Editing an antibody Fv against Paucilactobacillus acetyl-CoA carboxylase

The target sequence, from Paucilactobacillus acetyl-CoA carboxylase, is MIETVKQASELIIERLDKAFKPKLHHRYQLMVVDNVYDQTYNFFLDIWHQHNRRRSIPLHSVVTYELQFLEQVINQITANTNLTIVYINFHQQRWPLSQRIIYGRTLDVNKQRKS

The starting antibody Fv is VH: QVKLVESGGGVVQPGRSLRLSCEASGFTVSSNNVHWVRQAPGKGLEWVAVIKGDGGEKYYADSVKGRFTISRDNSKNTVFMQMDSLRAEDTAVYYCHRAKSSEDKGTSYWGQGTLVTVSS VL: DIQMTQSPSTLSASVGDRVTITCRASQFVLNLVAWYQQKPGKAPKLLIYKASNLKSGVPSRFSGSGSETHFTLTISSLQPDDVATYYCQETFDPPFTFGQGTKVEIK

Modelled complex:
């Protein structure tokens, strides 16, 4: 049975709510990784303490590897949270429904990627 | 039944070119990411390149950027790697590889490999 | 590039021993690490994906653990069929770097 947008988004929100404990001097963001190798979209909660030490809690792996499906999941999540969402390995791909460019962060910013 | 078959390996002189093929069955290369991984004789594994299914975005290891080009022909369900300006250090068995964690709790399919030897 | 450092390079153990192979990433790779087994003349075989998930059909004596930068592959009771070279790989950020490998032998 293929996971639905509702099932994926509700699970991510549920796990986010369990893990997200807003505290003074803590910073939080939702991170979405295009796992090009395994063909999944992986969701993490990133947590920083005062000294820039990052901890990333895995929330869910979306196995429907279609950008439109992901966009729908993201839309449901953003209706339920104000956390910043960052995108890794998406580069300048475009959301199929909204047509907006996915502005992301790449861990290899100081390395040139050649087509 | 997922299957990958590489071909096109051989012996070539430095500076020459070679084109590898990876023919896929049991999945379509237009909707799956396909990787090349190489292994020099007696050495470890080295990831070389990937072409994404939809969109066709390509990534390369630094050691091959500017010299190797990954591509595909959807009508033949085949991924290619054009290898230009070959060097002795490119000598390796080249595998094509498809990984997907959605189908059977982490699936991983490899071809049998094709040997490329670069020597004078 | 992310560097993946495996240890040990070679490991010799007796049948039935618990074997542990470690892999350290030069930067955070989350849980996106795979482990492979390779026998001479054969393509690699996936054992573990996303640090701790056992691929279907792999014996339950294999397990993986770790996150962020430190990862382990454990064989709870070494069998003769487990003689092979083992590789970790980060699957987080291209280029998807492999460790240098660990050769496992029976005493």
């Amino acid at each position: 049975m293929i996971e639905t947008v509702k099932q994926a988004s509700e699970l991510i929100i549920e796990r986010l709510d369990k893990a997200f404990k807003p505290k003074l001097h803590h910073r939080y963001q939702l991170m979405v990784v295009d796992n090009v190798y395994d063909q999944t979209y992986n969701f993490f909660l990133d947590i920083w303490h005062q000294h820039n030490r990052r901890r990333s809690i895995p929330l869910h792996s979306v196995v429907t590897y279609e950008l439109q499906f992901l966009e729908q999941v993201i839309n449901q999540i953003t209706a339920n949270t104000n956390l910043t969402i960052v995108y890794i390995n998406f580069h300048q791909q475009r959301w199929p429904l909204s047509q907006r460019i996915i502005y992301g962060r790449t861990l290899d910013v100081n390395k040139q990627r050649k087509s | 039944q997922v299957k990958l078959v590489e071909s096109g390996g051989g012996v070539v002189q430095p500076g020459r070119s070679l084109r590898l093929s990876c023919e896929a069955s049991g999945f379509t290369v237009s909707s799956n990411n396909v990787h090349w991984v190489r292994q020099a004789p007696g050495k470890g594994l080295e990831w070389v390149a990937v072409i994404k299914g939809d969109g066709g975005e390509k990534y390369y290891a630094d050691s091959v950027k500017g010299r190797f080009t990954i591509s595909r022909d959807n009508s033949k369900n085949t991924v290619f790697m054009q290898m230009d300006s070959l060097r002795a250090e490119d000598t390796a068995v080249y595998y094509c590889h498809r990984a997907k964690s959605s189908e059977d709790k982490g699936t991983s399919y490899w071809g049998q490999g094709t040997l490329v030897t670069v020597s004078s | 590039d992310i560097q993946m450092t495996q240890s040990p390079s070679t490991l010799s153990a007796s049948v039935g021993d618990r074997v542990t192979i470690t892999c350290r990433a030069s930067q955070f790779v989350l849980n996106l690490v795979a482990w492979y087994q390779q026998k001479p003349g054969k393509a690699p075989k996936l054992l573990i994906y996303k640090a701790s998930n056992l691929k279907s059909g792999v014996p339950s004596r294999f397990s993986g653990s770790g996150s962020e930068t430190h990862f382990t592959l454990t064989i709870s009771s070494l069998q003769p069929d487990d003689v092979a070279t083992y590789y970790c790989q980060e699957t987080f950020d291209p280029p998807f770097t492999f460790g240098q490998g660990t050769k496992v032998e029976i005493k």

The site on the target combines a strand surface bearing Met31, Val33, Asn35, Asn42 and Phe44 with a loop running through Val36, Tyr37 and Asp38 to Gln39. Residues are numbered sequentially along each chain, and those marked heavy-chain or light-chain are the antibody's. All structures and binding effects here are computed, not measured.

Is the heavy-chain N33K and K100N variant a weaker or stronger partner for the target? Far weaker, the prediction says, so the starting design remains the current lead. Heavy-chain Asn33 in CDR-H1 hydrogen-bonds to the target's Val36 backbone and Gln39, while heavy-chain Lys100 only grazes the loop. A long, charged lysine may not fit at position 33, but the variant cannot be placed reliably enough to tell.

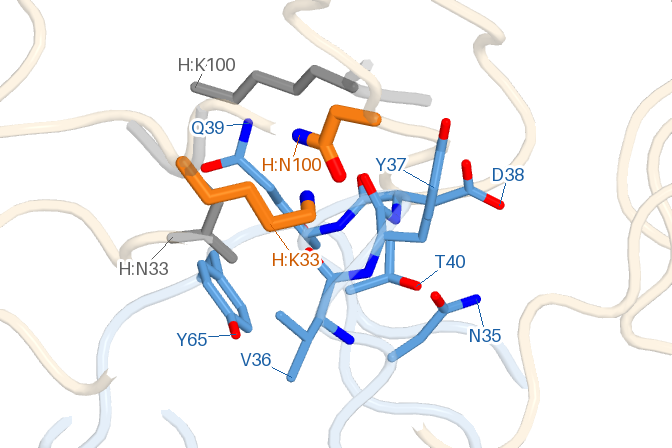
Heavy-chain N33K and K100N laid onto the earlier pose near target Val36, Asp38 and Gln39, with old side chains gray, new ones orange and the target blue. These views use one predicted model apiece and draw its polar contacts as dashes; the text follows the consensus of the predictions, so the two can differ.

Do heavy-chain N33V and Y59G help, hurt or make no difference? They are predicted to be neutral and are set aside. Valine gives up the hydrogen bond to target Val36 but packs against it and keeps the backbone bond to Gln39. Glycine drops the tyrosine's contact with target His91. Neither lost contact seems essential.

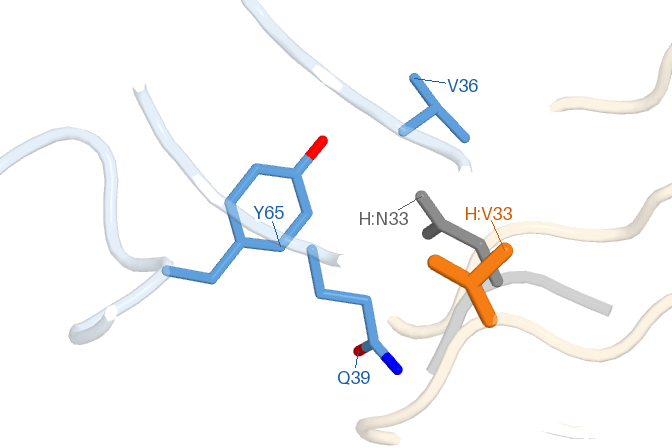
Heavy-chain N33V beside target Val36, Gln39 and Tyr65.

Do heavy-chain K52L and A99T with light-chain Q89Y weaken or strengthen binding? They weaken it greatly in the model, and the current lead stays. Heavy-chain Lys52 forms a salt bridge with target Asp34, while heavy-chain Ala99 and light-chain Gln89 both lie against target Tyr37. Larger side chains could crowd that ring, though no dependable pose emerges to confirm it.

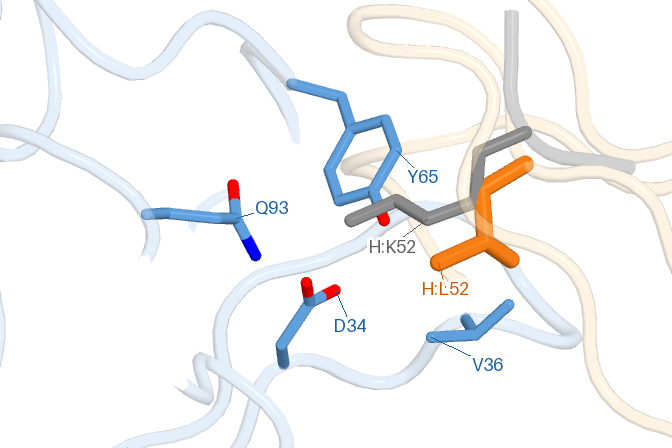
Heavy-chain K52L laid onto the earlier pose near target Asp34, Val36 and Tyr65.

Is the heavy-chain K52Y, Y59D and A99E variant a weaker or stronger partner? Much weaker by prediction, and it is dropped. Its position on the target is again uncertain. Tyrosine cannot replace the salt bridge to target Asp34, and glutamate puts a charge where alanine packed on target Tyr37. This step and the previous one both alter positions 52 and 99, so either could be responsible.

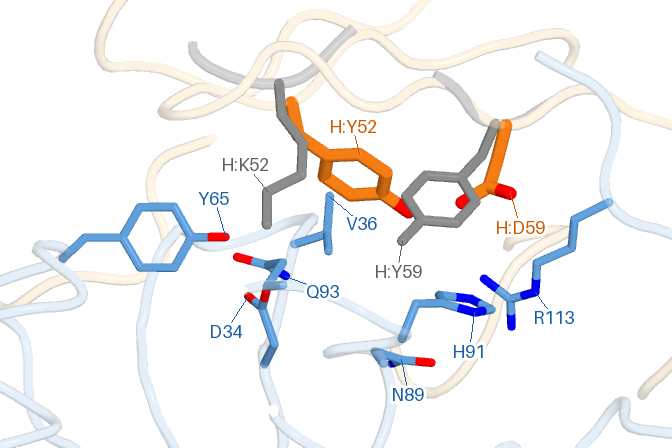
Heavy-chain K52Y and Y59D laid onto the earlier pose near target Asp34, Tyr65 and His91.

How do heavy-chain D104N and light-chain L32F rate? They help, by prediction, and both enter the current lead. Light-chain Leu32 in CDR-L1 only brushes target Val33, Asn35 and Asn42, whereas phenylalanine packs against these and reaches Phe44. Heavy-chain position 104 has no lasting contact before or after. The broad ring covering the strands is the likelier cause, although this step does not isolate it.

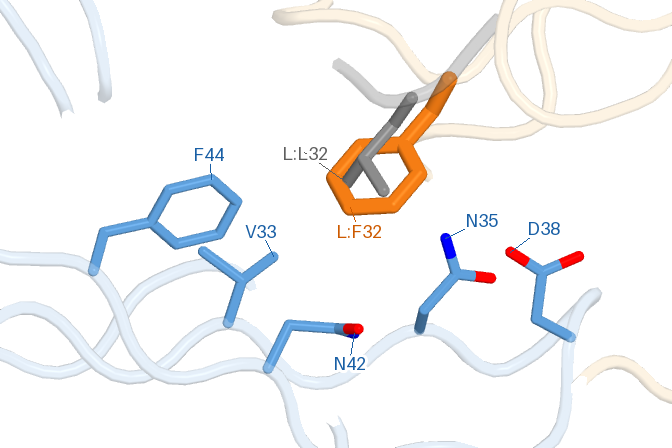
Light-chain L32F with target Val33, Asn35, Asn42 and Phe44.

Do light-chain F32I and F96I weaken or strengthen binding? They sharply weaken predicted binding and are not kept. Isoleucine at 32 holds target Val33 and Phe44 but loses Asn35 and Asn42. At 96, in CDR-L3, it holds target Tyr37 but loses Val36. New hydrogen bonds elsewhere apparently cannot make up for the reduced packing.

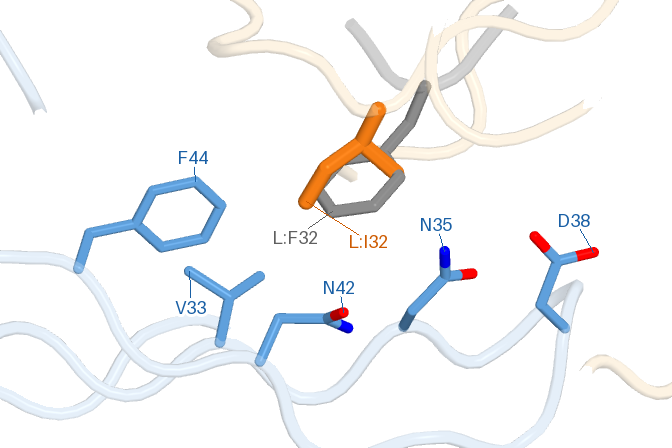
Light-chain F32I with target Val33, Asn35, Asn42 and Phe44.

Is the heavy-chain D54W and E103R variant a weaker or stronger partner? Neither, as modelled, so the current lead stands. Tryptophan loses the aspartate's hydrogen bond to the target's Leu67 backbone and hardly meets the surface. At 103, in CDR-H3, arginine trades a salt bridge with target Arg15 for one with Glu3 and keeps a bond to the Ser61 backbone. This area seems to offer a partner for either charge.

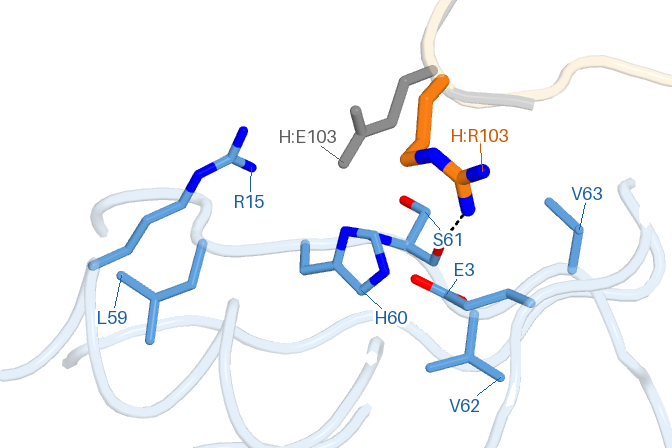
Heavy-chain E103R among target Glu3, Arg15, His60 and Ser61.

Do heavy-chain S101D and light-chain F28L and L30Q help or hurt? The predicted effect is neutral, and none is carried forward. Aspartate loses the serine's side-chain bond to target Asp38, but the backbone bond survives. Light-chain position 28 moves from target Val109 to Arg54. Glutamine at 30 leaves target Leu107, still packs on Met31 and Phe44, and hydrogen-bonds to Ser56, suggesting that a polar tip is acceptable there.

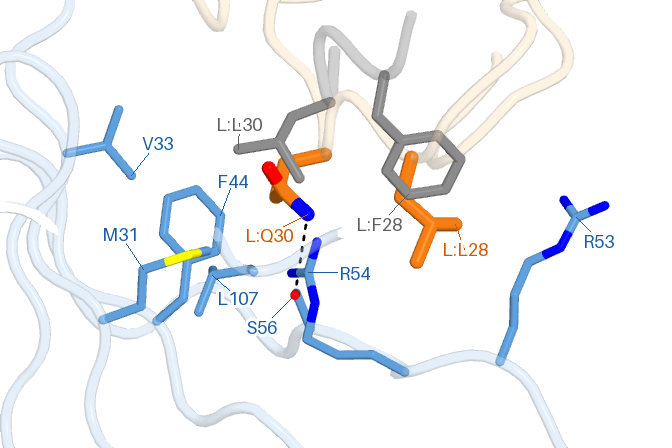
Light-chain L30Q and F28L near target Met31, Phe44, Arg54 and Ser56.

Do light-chain Q27E and F96R weaken or strengthen binding? Computed binding holds steady, and the current lead is unchanged. Position 27 stays at the fringe. Arginine at 96 loses target Val36 but keeps Tyr37 and forms a salt bridge with Asp38 as the pose shifts. The charge pair may repay the lost packing, something isoleucine could not offer.

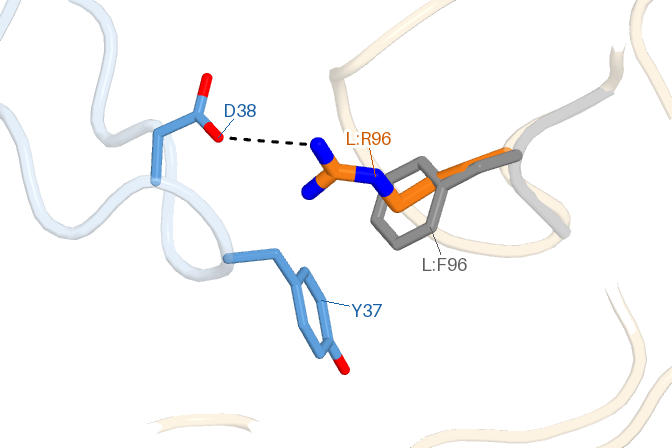
Light-chain F96R by target Tyr37 and Asp38, with the old binder laid onto the new pose.

Is the heavy-chain E103R and S108D variant a weaker or stronger partner? Stronger, according to the prediction, and it becomes the current lead. This time arginine packs on target Gln39, giving up the glutamate's links to Arg15, His60 and Ser61. Target Asp38 gains hydrogen bonds from heavy-chain Ser102 and a salt bridge with light-chain Lys50, which may explain the improvement. Heavy-chain position 108 makes no stable contact either way, and E103R brought no gain alongside D54W, so neither edit earns sole credit.

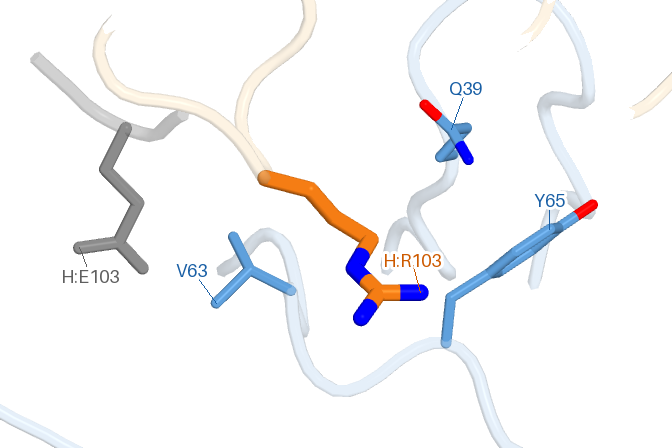
Heavy-chain E103R near target Gln39, Val63 and Tyr65, with the old binder laid onto the new pose.

How do light-chain F28R, L30Y and F96W rate? They help in the model, and all three join the current lead. Arginine at 28 leaves target Leu107 and Val109 to form a salt bridge with Asp46, despite lying against the like-charged Arg54. Tyrosine at 30 keeps target Met31 and Phe44 and swaps Leu107 for Val33 and Ser56. Tryptophan at 96 covers target Val36 and Tyr37 as phenylalanine did. The new charge pair and wider packing could both contribute.

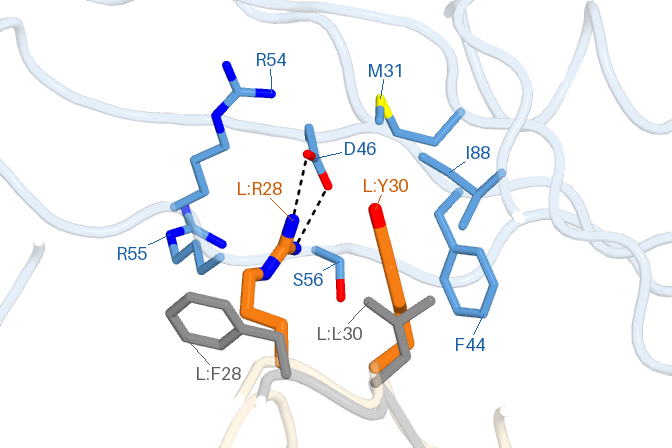
Light-chain L30Y and F28R with target Met31, Phe44, Asp46, Arg54 and Ser56.

Do light-chain Y30G and F92L weaken or strengthen binding? They weaken it severely, by prediction, and are discarded. Glycine gives up all of the tyrosine's packing on the strands. Leucine at 92 retains target Leu107 but loses Val33, Ile88 and Asn89. The pose shifts and the salt bridge to target Asp46 disappears, suggesting that one or both rings help seat the light chain.

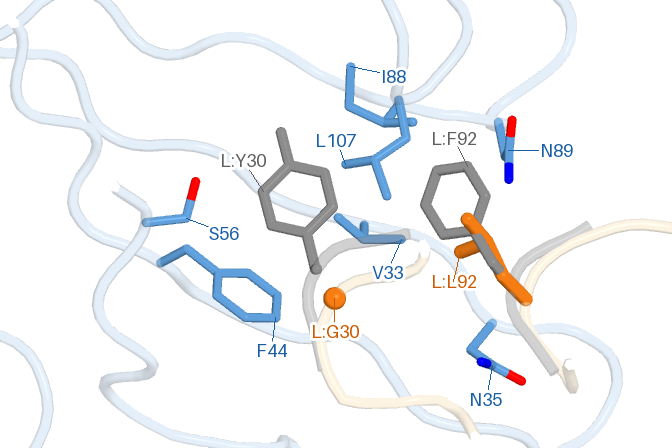
Light-chain F92L and Y30G near target Val33, Phe44, Ile88 and Leu107.

Is the light-chain Y30L and W96F variant a weaker or stronger partner? Neither, by computation, so the current lead keeps its tyrosine and tryptophan. The restored leucine packs on target Met31, Phe44 and Leu107, losing Val33 and Ser56, and phenylalanine still covers Val36 and Tyr37. Since undoing these two edits costs little, F28R may account for much of the gain the three made together.

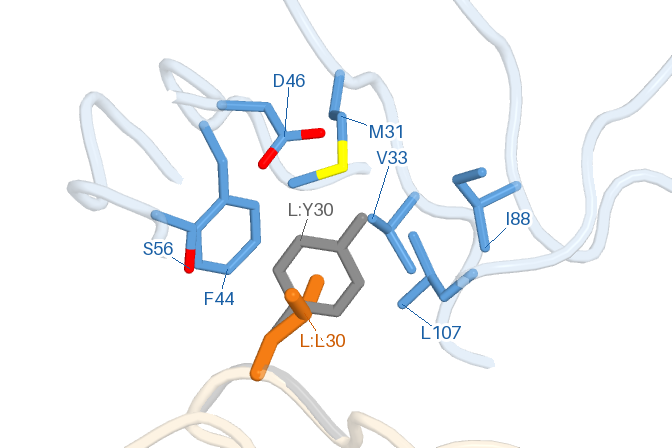
Light-chain Y30L near target Met31, Val33, Phe44 and Leu107.

Do light-chain Q27V and F32S help or hurt? They hurt predicted binding badly and are left out. Position 27 only skims the target with either residue. Serine at 32 offers a hydrogen bond to target Asn35 in place of the ring's packing across Val33, Asn35, Asn42 and Phe44. Alongside the leucine and isoleucine results, this points to a need for a broad side chain.

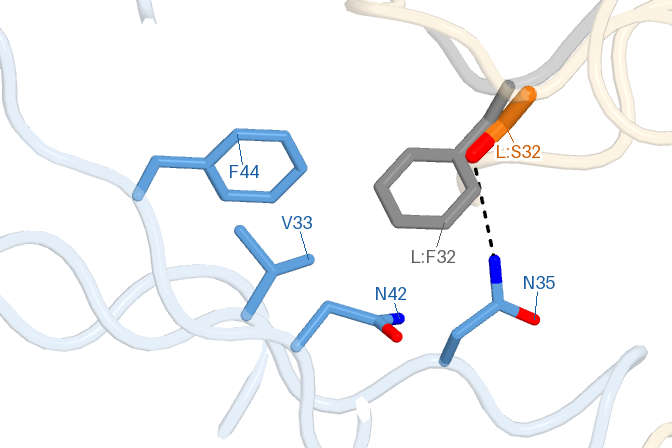
Light-chain F32S with target Val33, Asn35, Asn42 and Phe44.

The best design overall carries heavy-chain E103R, D104N and S108D and light-chain F28R, L30Y, L32F and F96W. It is predicted to bind far better than the start, with a confidently modelled interface. Its sequence is VH: QVKLVESGGGVVQPGRSLRLSCEASGFTVSSNNVHWVRQAPGKGLEWVAVIKGDGGEKYYADSVKGRFTISRDNSKNTVFMQMDSLRAEDTAVYYCHRAKSSRNKGTDYWGQGTLVTVSS VL: DIQMTQSPSTLSASVGDRVTITCRASQRVYNFVAWYQQKPGKAPKLLIYKASNLKSGVPSRFSGSGSETHFTLTISSLQPDDVATYYCQETFDPPWTFGQGTKVEIK

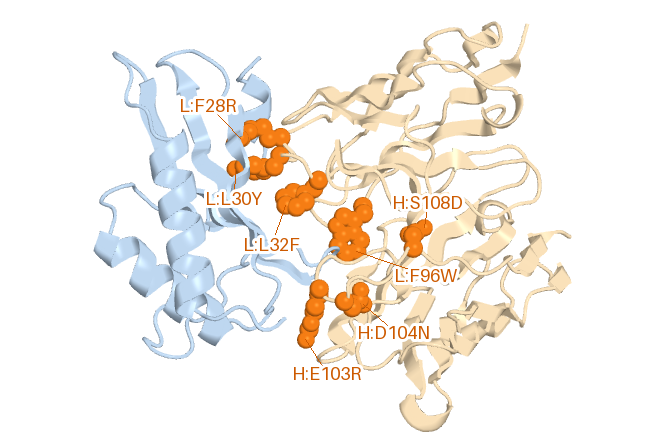
The final complex, with the target pale blue, the binder pale orange and side chains that differ from the start as orange spheres.

What does this target want from a binder? The predictions favor aromatic cover of its strand surface around Val33 and Phe44, with phenylalanine at light-chain 32 and 92 and a substantial side chain, such as tyrosine or leucine, at light-chain 30. They favor arginine at light-chain 28 for target Asp46, and polar partners for target Asp38, supplied by heavy-chain Ser101 and Ser102 and light-chain Lys50. Target Tyr37 sits among heavy-chain His35 and Ala99 and light-chain Gln89 and Trp96, with phenylalanine also serving at 96 and arginine tolerated.

On evidence from combined edits, the predictions argue against shrinking light-chain 32, stripping light-chain 30 and 92 together, putting lysine at heavy-chain 33, or replacing heavy-chain Lys52 while enlarging Ala99.